Interviewer: The target is a bacterial STAS domain-containing protein.

Target sequence: MVSITCEEHDGVIVMSVDGEFFLDSIDYAEEMWKKQVAKRPKVIGINCKNIKFVDSSAIGILVKFLHSAMRAHIEMIIYDLSGTILNVFKTAKLGNFFNIMNGKQFEKIYLQQGRRGPHKK

Starting minibinder: SDKIWEKFEKFLEKFIEDQPEDIREEIREEAKEERKNFMKELKKEGFEELSEEAKYLAYDKFFGKIIIAYIARFFKANQ

A model of the two together, with the target as the first chain:
């Protein structure tokens, strides 16, 4: 059972996934993803801070999201993976395929826009 | 537990069906090999005595190997 909320930040969408990201949640996650892609953002960040567990179907649907993002020229970021889930991703070397970072990095790179834009040019 | 296995198989079939035809056959071959390896794991003593949660994790391990193998092939083919 999983809850997904989406927030927009100037061309960046954050999809926050909360709970158990299992097989029975895949269709719901895909519907939410398609709704965000339709908004044509530059970036979609998958906030994984509150994901309690994943199974292989969740990894599979994240791969499908990555293909979707590549075709739509959207940058997909997975962030705040923690605990056992991060270890699974590292052991399977999924960092070679996904852009994975912590939430402070994500916020700094993607959510703190325009603070010194044309400052020095 | 057999219902969970069927759900994973259904997901895997849809995942494979969405792929280009040349990759599909490679993944089906990989799935056959992993299924054979998994049947050996099923014959290990104590499997039927596992909790439903532990059986779920065992099924998930099998399907995870197939999904990861597919990921590697897909990114190689699309480079």
């Amino acid at each position: 059972m999983v809850s997904i909320t989406c927030e927009e930040h100037d061309g960046v969408i954050v999809m926050s996934v909360d709970g158990e990201f299992f097989l029975d949640s895949i269709d719901y996650a895909e519907e939410m993803w398609k709704k965000q892609v339709a908004k044509r953002p530059k970036v979609i960040g998958i906030n994984c801070k509150n994901i309690k567990f994943v199974d292989s179907s969740a990894i599979g649907i994240l791969v499908k999201f990555l293909h979707s993002a590549m075709r739509a020229h959207i940058e997909m970021i997975i962030y705040d993976l923690s605990g056992t889930i991060l270890n699974v991703f590292k052991t399977a070397k999924l960092g070679n395929f996904f852009n994975i970072m912590n939430g402070k990095q994500f916020e700094k790179i993607y959510l703190q826009q325009g603070r010194r834009g044309p400052h020095k040019k | 537990s057999d219902k969970i296995w069927e759900k994973f198989e259904k997901f895997l079939e849809k995942f494979i069906e969405d792929q280009p035809e040349d990759i599909r056959e490679e993944i089906r071959e990989e799935a056959k090999e992993e299924r054979k390896n998994f049947m050996k794991e099923l014959k290990k003593e104590g499997f039927e005595e596992l909790s439903e949660e532990a059986k779920y994790l065992a099924y998930d391990k099998f399907f995870g190997k197939i999904i990861i193998a597919y990921i590697a092939r897909f990114f190689k083919a699309n480079q």

All structures and outcomes here come from computation, not from experiment.

The first step mutates binder Phe63 to Arg. What happens?

Designer: Phe63 only grazes target Ser56. The mutation ranks worse than the starting design, which stays the reference, the best design so far and the base for each step. No reliable pose emerges, so contacts cannot explain the result.

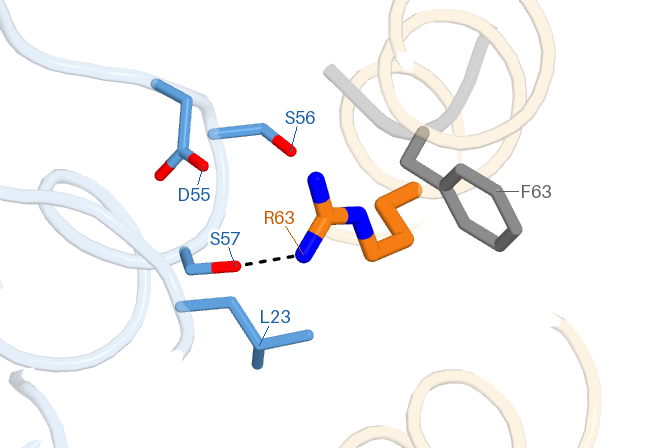
Binder Phe63 to Arg near target Asp55 and Ser56, with the old side chain gray, the new one orange and target residues blue. Throughout, dashed lines are the polar contacts of just the one model drawn; only those that persist from model to model count as bonds in the text.

Interviewer: What about Asp18 to Tyr, in a binder loop?

Designer: Asp18 forms a salt bridge with target Lys64. Computed binding goes down. The new pose is uncertain, but losing the charge pair is a plausible cause.

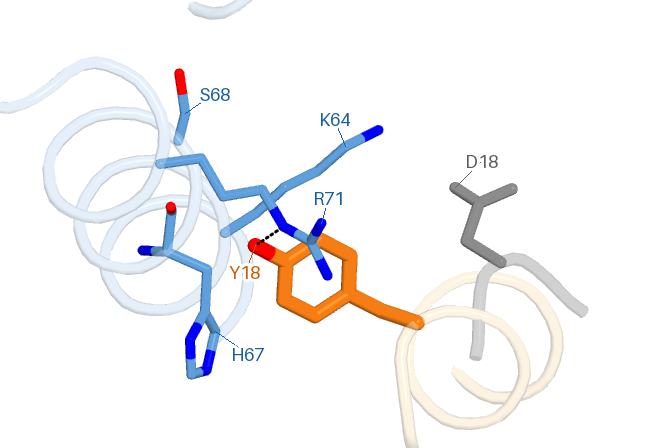
Binder Asp18 to Tyr near target Lys64, His67 and Arg71.

Interviewer: And Ile71 to Ala, in the binder's third helix?

Designer: Ile71 rests against target Val63, Leu94 and Phe97. The mutation is computed to be favorable and enters the reference. Alanine keeps only Val63, but binder Phe75 now reaches that residue too, while binder Ile67 and Lys14 gain contacts with target Ser56 and Lys64, respectively. Binder Asp18 loses its salt bridge, and binder Phe8 leaves target Asp55. The smaller side chain may let the helix settle differently.

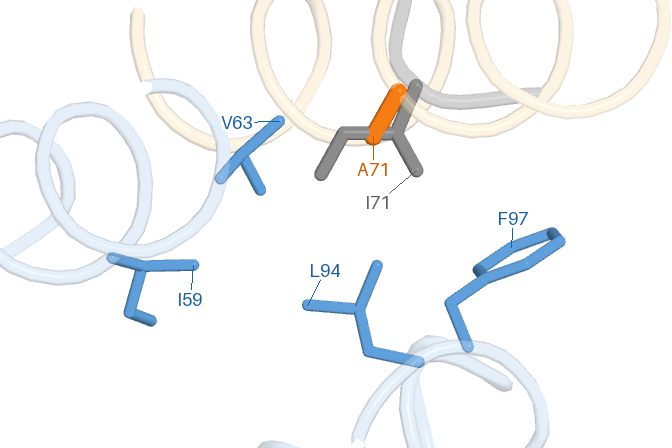
Binder Ile71 to Ala near target Val63, Leu94 and Phe97.

Interviewer: How do binder Phe15 to Leu and Phe74 to Leu fare together?

Designer: Phe15 touches target Gly60 and Val63, and Phe74 touches target His67. The pair ranks better, so both carry forward. The leucines keep Gly60 and His67, and binder Ile67 gains target Ile59 and Gly60, although binder Lys7 loses its salt bridge to target Asp24. Less bulk may improve the fit, but neither mutation can be credited alone.

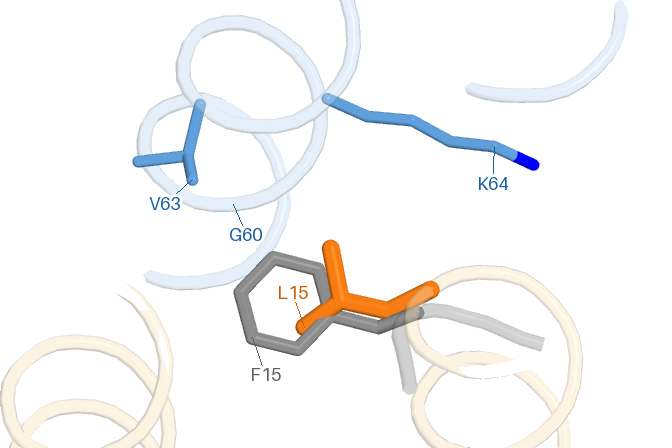
Binder Phe15 to Leu near target Gly60, Val63 and Lys64.

Interviewer: What does Gln19 to Lys do in the binder's loop?

Designer: Gln19 brushes target His67. This step is computed to be unfavorable. Lysine brushes the same residue, but binder Lys14 and Glu17 lose their polar bonds to target Lys64. Extra positive charge may be unwelcome near that lysine.

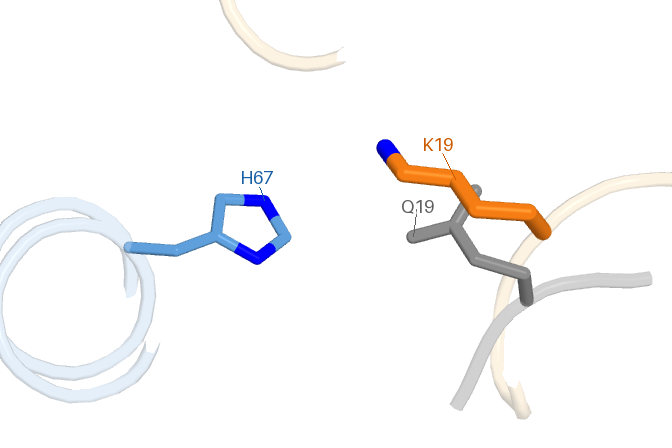
Binder Gln19 to Lys beside target His67.

Interviewer: And binder Ile67 to Asn?

Designer: Ile67 lies against target Ser56, Ile59 and Gly60. Computed binding goes down. Asparagine hydrogen-bonds to the Ser56 backbone but gives up the packing, which suggests that a polar bond is a poor substitute for nonpolar contact here.

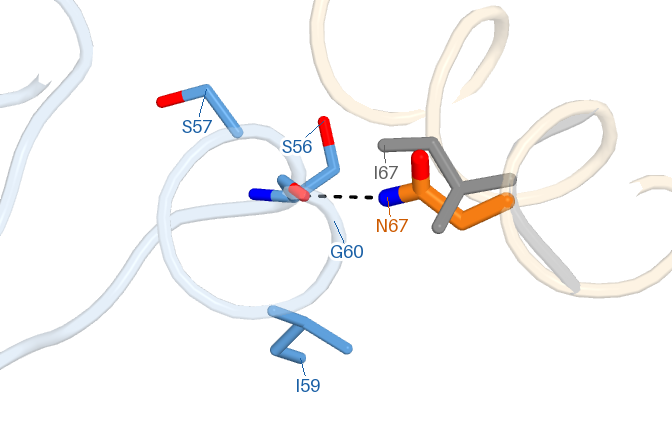
Binder Ile67 to Asn near target Ser56, Ile59 and Gly60.

Interviewer: The next step pairs binder Lys7 to Tyr with Phe63 to Trp.

Designer: Lys7 leans on target Leu23, and Phe63 skims target Ser56. The ranking is about the same, so the reference stays. Both replacements repeat the old contacts, and the larger rings apparently find nothing more to hold.

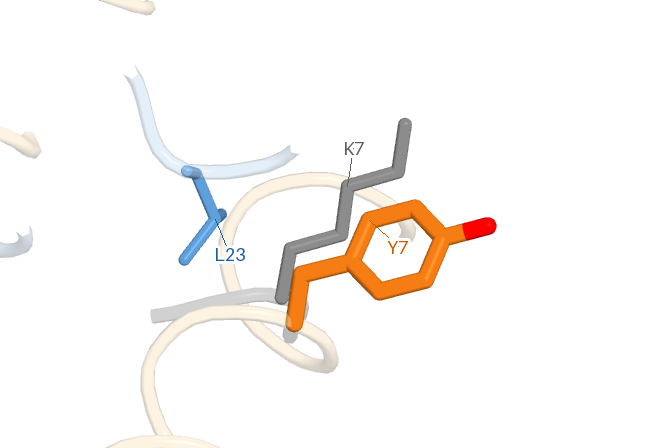
Binder Lys7 to Tyr beside target Leu23.

Interviewer: What about binder Phe75 to Trp with Asn78 to Ser?

Designer: Phe75 nestles among target Val63, Leu66, His67, Met70 and Phe97, while Asn78 hydrogen-bonds to His67. Computed binding hardly moves, and neither is kept. Tryptophan touches target Asn96 and Phe97, and serine just reaches Met70. Binder Lys7 regains its salt bridge, but the contacts don't clearly explain why the lost packing costs so little.

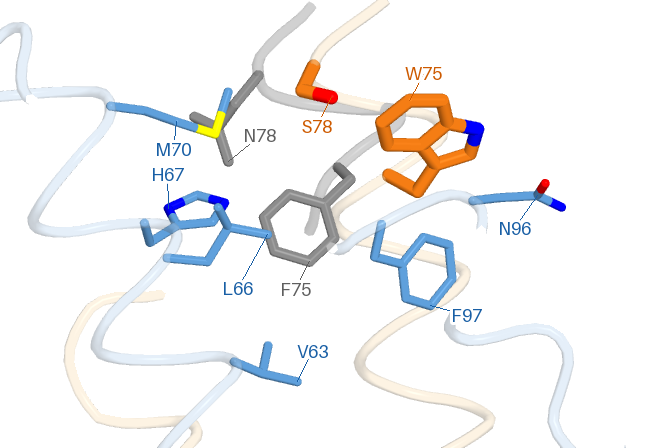
Binder Phe75 to Trp and Asn78 to Ser near target His67, Met70, Asn96 and Phe97.

Interviewer: Suppose binder Phe75 to Trp comes with Phe63 to Lys instead?

Designer: Phe75 starts in that same largely nonpolar patch, and Phe63 at the edge of target Ser56. This combination ranks far worse. Lysine hydrogen-bonds to target Ser57, and tryptophan keeps only target Phe97. Given the arginine result, positive charge at binder position 63 is suspect, though this step doesn't separate the mutations.

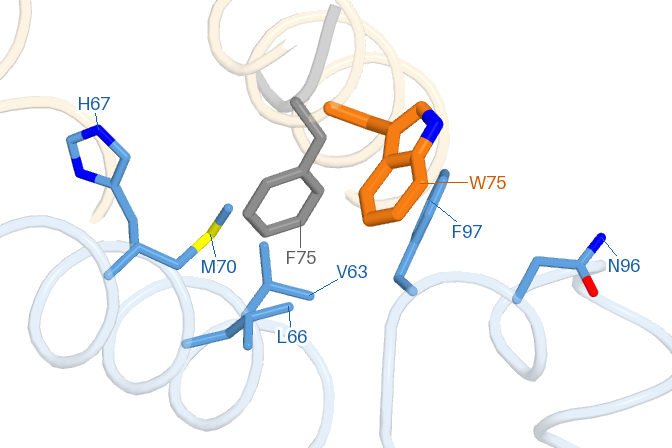
Binder Phe75 to Trp near target Val63, Leu66 and Phe97.

Interviewer: How about binder Tyr56 to Trp plus Ala72 to Val?

Designer: Tyr56 hydrogen-bonds to target Asp55, and Ala72 lightly touches target Phe97. The pair is computed to be roughly neutral and is not adopted. Each new residue makes only faint contact with the same partner, so the tyrosine's hydrogen bond may be dispensable.

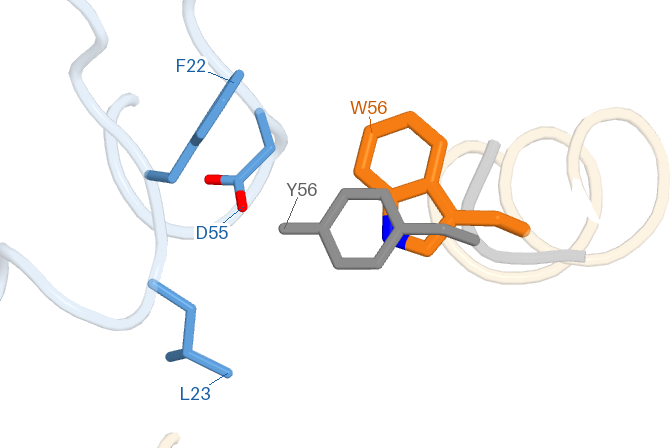
Binder Tyr56 to Trp near target Phe22, Leu23 and Asp55.

Interviewer: And binder Ile68 to Arg with Leu74 to Phe?

Designer: Ile68 meets target Ala92, and Leu74 meets target His67. Together the mutations are computed to be unfavorable. Both contacts persist, but arginine sits near target Lys93, and binder Phe75 loses target His67 and Met70. Charge repulsion, crowding by the restored ring, or both could be responsible.

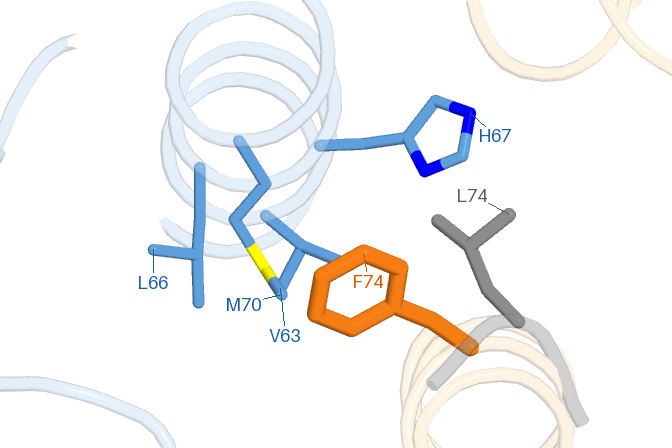
Binder Leu74 to Phe near target His67 and Met70.

Interviewer: What happens with Phe8 to Asp, in the binder's first helix?

Designer: Phe8 has no consistent target contact in this reference. Computed binding goes down sharply. Aspartate has none either, so direct contacts offer no explanation. The ring may support the binder's own core, where a charge would be costly.

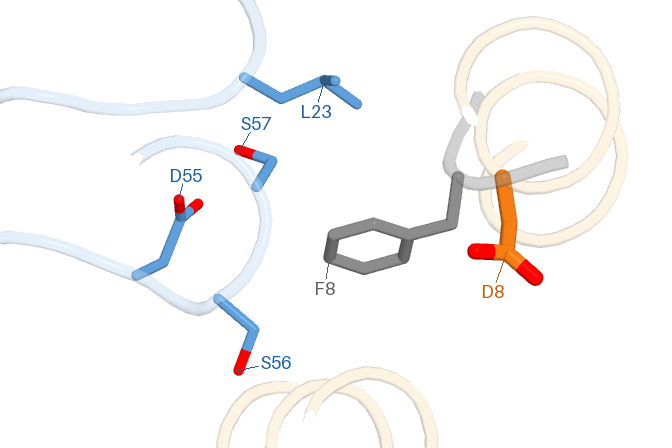
Binder Phe8 to Asp near target Leu23 and Asp55.

Interviewer: And Ala31 to Lys, in the binder's second helix?

Designer: Ala31 lies away from the target. The mutant ranks better and becomes the reference. Lysine makes no lasting target contact either, but binder Lys7 recovers its salt bridge to target Asp24, while binder Ile67 loses target Ile59 and Gly60. The benefit is presumably indirect, and the bridge alone is unlikely to explain it, since it also returns in steps that rank worse.

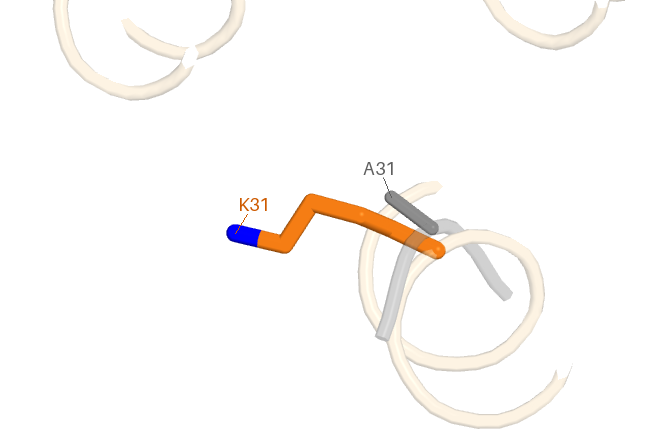
Binder Ala31 to Lys, with no target residue close enough to draw.

Interviewer: What about binder Ala77 to Leu?

Designer: Ala77 doesn't engage the target. Computed binding is essentially unchanged, and alanine stays. Leucine finds no partner either, so its extra surface seems to go unused.

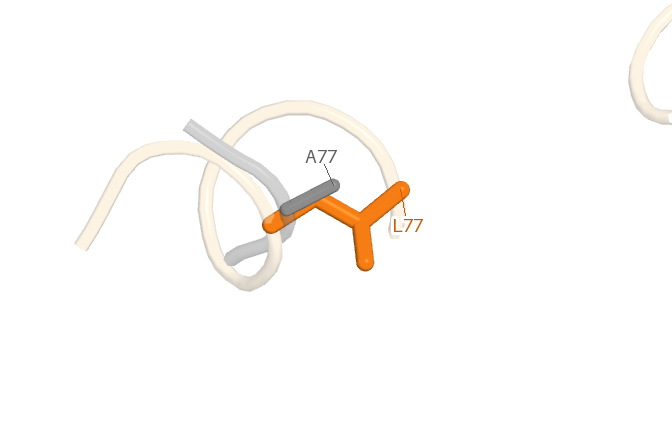
Binder Ala77 to Leu, with no target residue nearby.

Interviewer: And binder Ile67 to Val?

Designer: Ile67 now contacts target Ser56 alone. The mutant ranks level with the reference and is not kept. Valine touches target Ile59 and Gly60 instead. Unlike asparagine, it preserves a branched nonpolar side chain, which may be what matters.

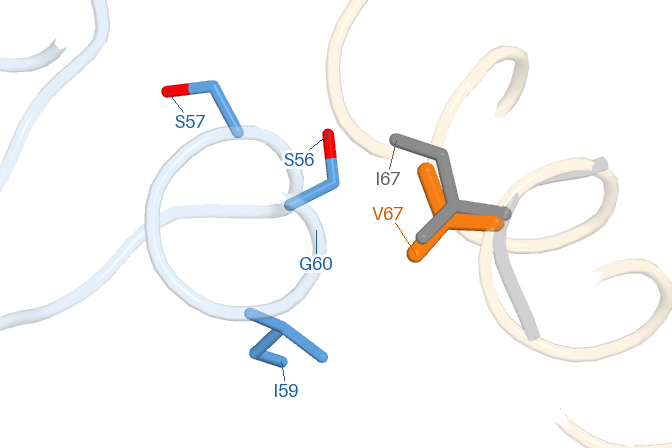
Binder Ile67 to Val near target Ser56, Ile59 and Gly60.

Interviewer: How does binder Gly64 to Ala fare?

Designer: Gly64 is marginally in contact with target Ser56. The mutation is computed to be about neutral, so glycine remains. Alanine's contact is just as faint, and binder Asp60 loses a backbone hydrogen bond to Ser56, perhaps offsetting alanine's preference for helices.

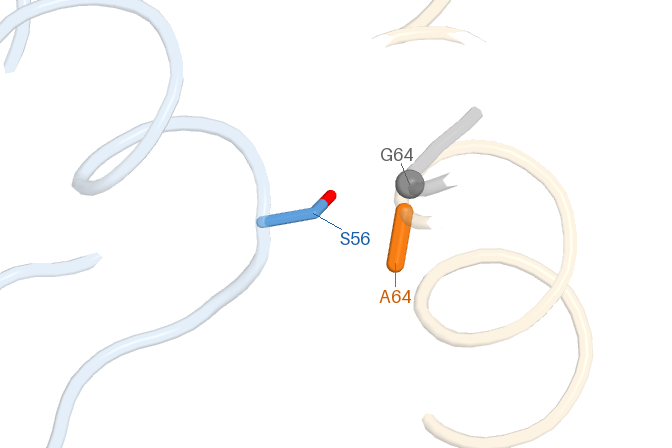
Binder Gly64 to Ala beside target Ser56.

Interviewer: What if binder Asn37 to Glu accompanies Ala77 to Leu?

Designer: Neither original residue has a stable partner on the target. The ranking scarcely changes, and the reference holds. The replacements also make no contact, which probably explains it.

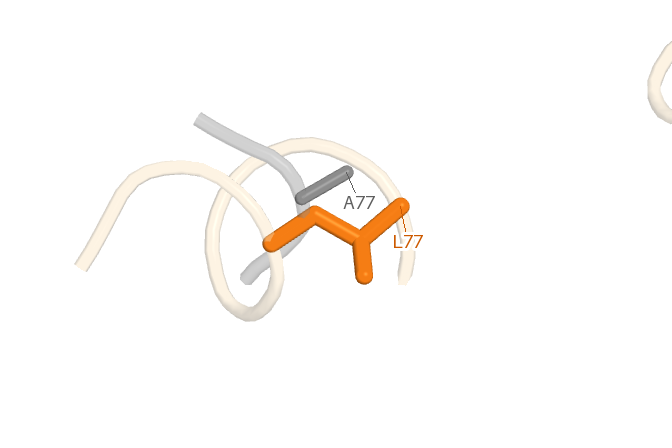
Binder Ala77 to Leu, with no target residue within drawing range.

Interviewer: And binder Lys65 to Leu?

Designer: Lys65 makes no sustained contact with the target. Computed binding stays about level, and lysine is retained. Leucine also stays clear, so the interface seems indifferent to this charge.

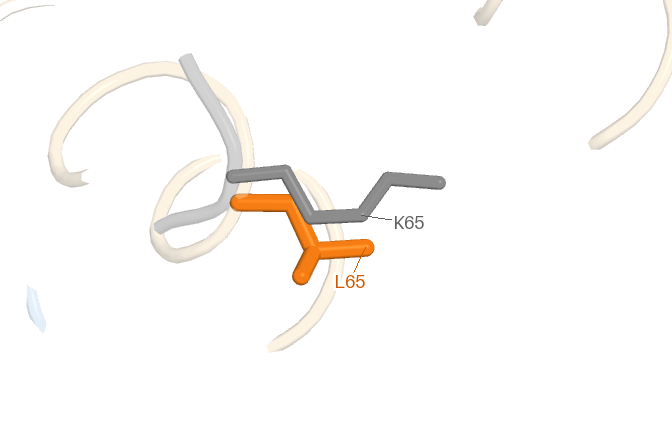
Binder Lys65 to Leu, with no target residue close by.

Interviewer: Which design is best overall?

Designer: The one carrying Ile71 to Ala, Phe15 to Leu, Phe74 to Leu and Ala31 to Lys. It ranks far better than the start, and its interface is predicted with confidence.

Final sequence: SDKIWEKFEKFLEKLIEDQPEDIREEIREEKKEERKNFMKELKKEGFEELSEEAKYLAYDKFFGKIIIAYAARLFKANQ

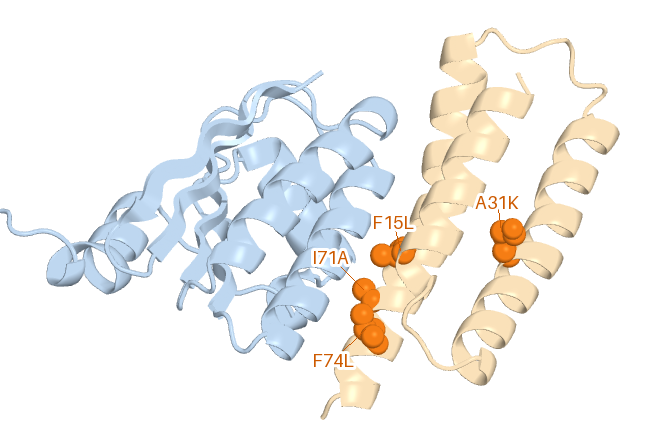
The final complex, with the target pale blue, the binder pale orange and side chains that differ from the start as orange spheres.

Interviewer: So what does this target want from a binder?

Designer: The predictions favor two helices presenting nonpolar side chains of well-matched size. On the binder's first helix, Phe11 covers target Leu23, Ile26, Ser57, Gly60 and Ile61. On its third, Phe75 fills the patch around target Leu66 and Phe97, and Ile68 meets target Ala92. Around these, the favored binder residues are alanine at 71, isoleucine or valine at 67, and leucines at 15 and 74, judged as a pair.

Polar contacts complete the modelled interface. Binder Lys7 pairs with target Asp24, binder Lys14 with target Asp27 and Glu30, binder Glu17 with target Lys64, and binder Asp18 with target Arg71. Binder Tyr56 and Asp60 hydrogen-bond to target Asp55 and Ser56, respectively.

The predictions also favor keeping binder Phe8, Lys31 and an aromatic residue at 63, despite little or no target contact. They argue against aspartate at binder position 8, tyrosine at 18, asparagine at 67, and positive charge at 19, 63 and possibly 68.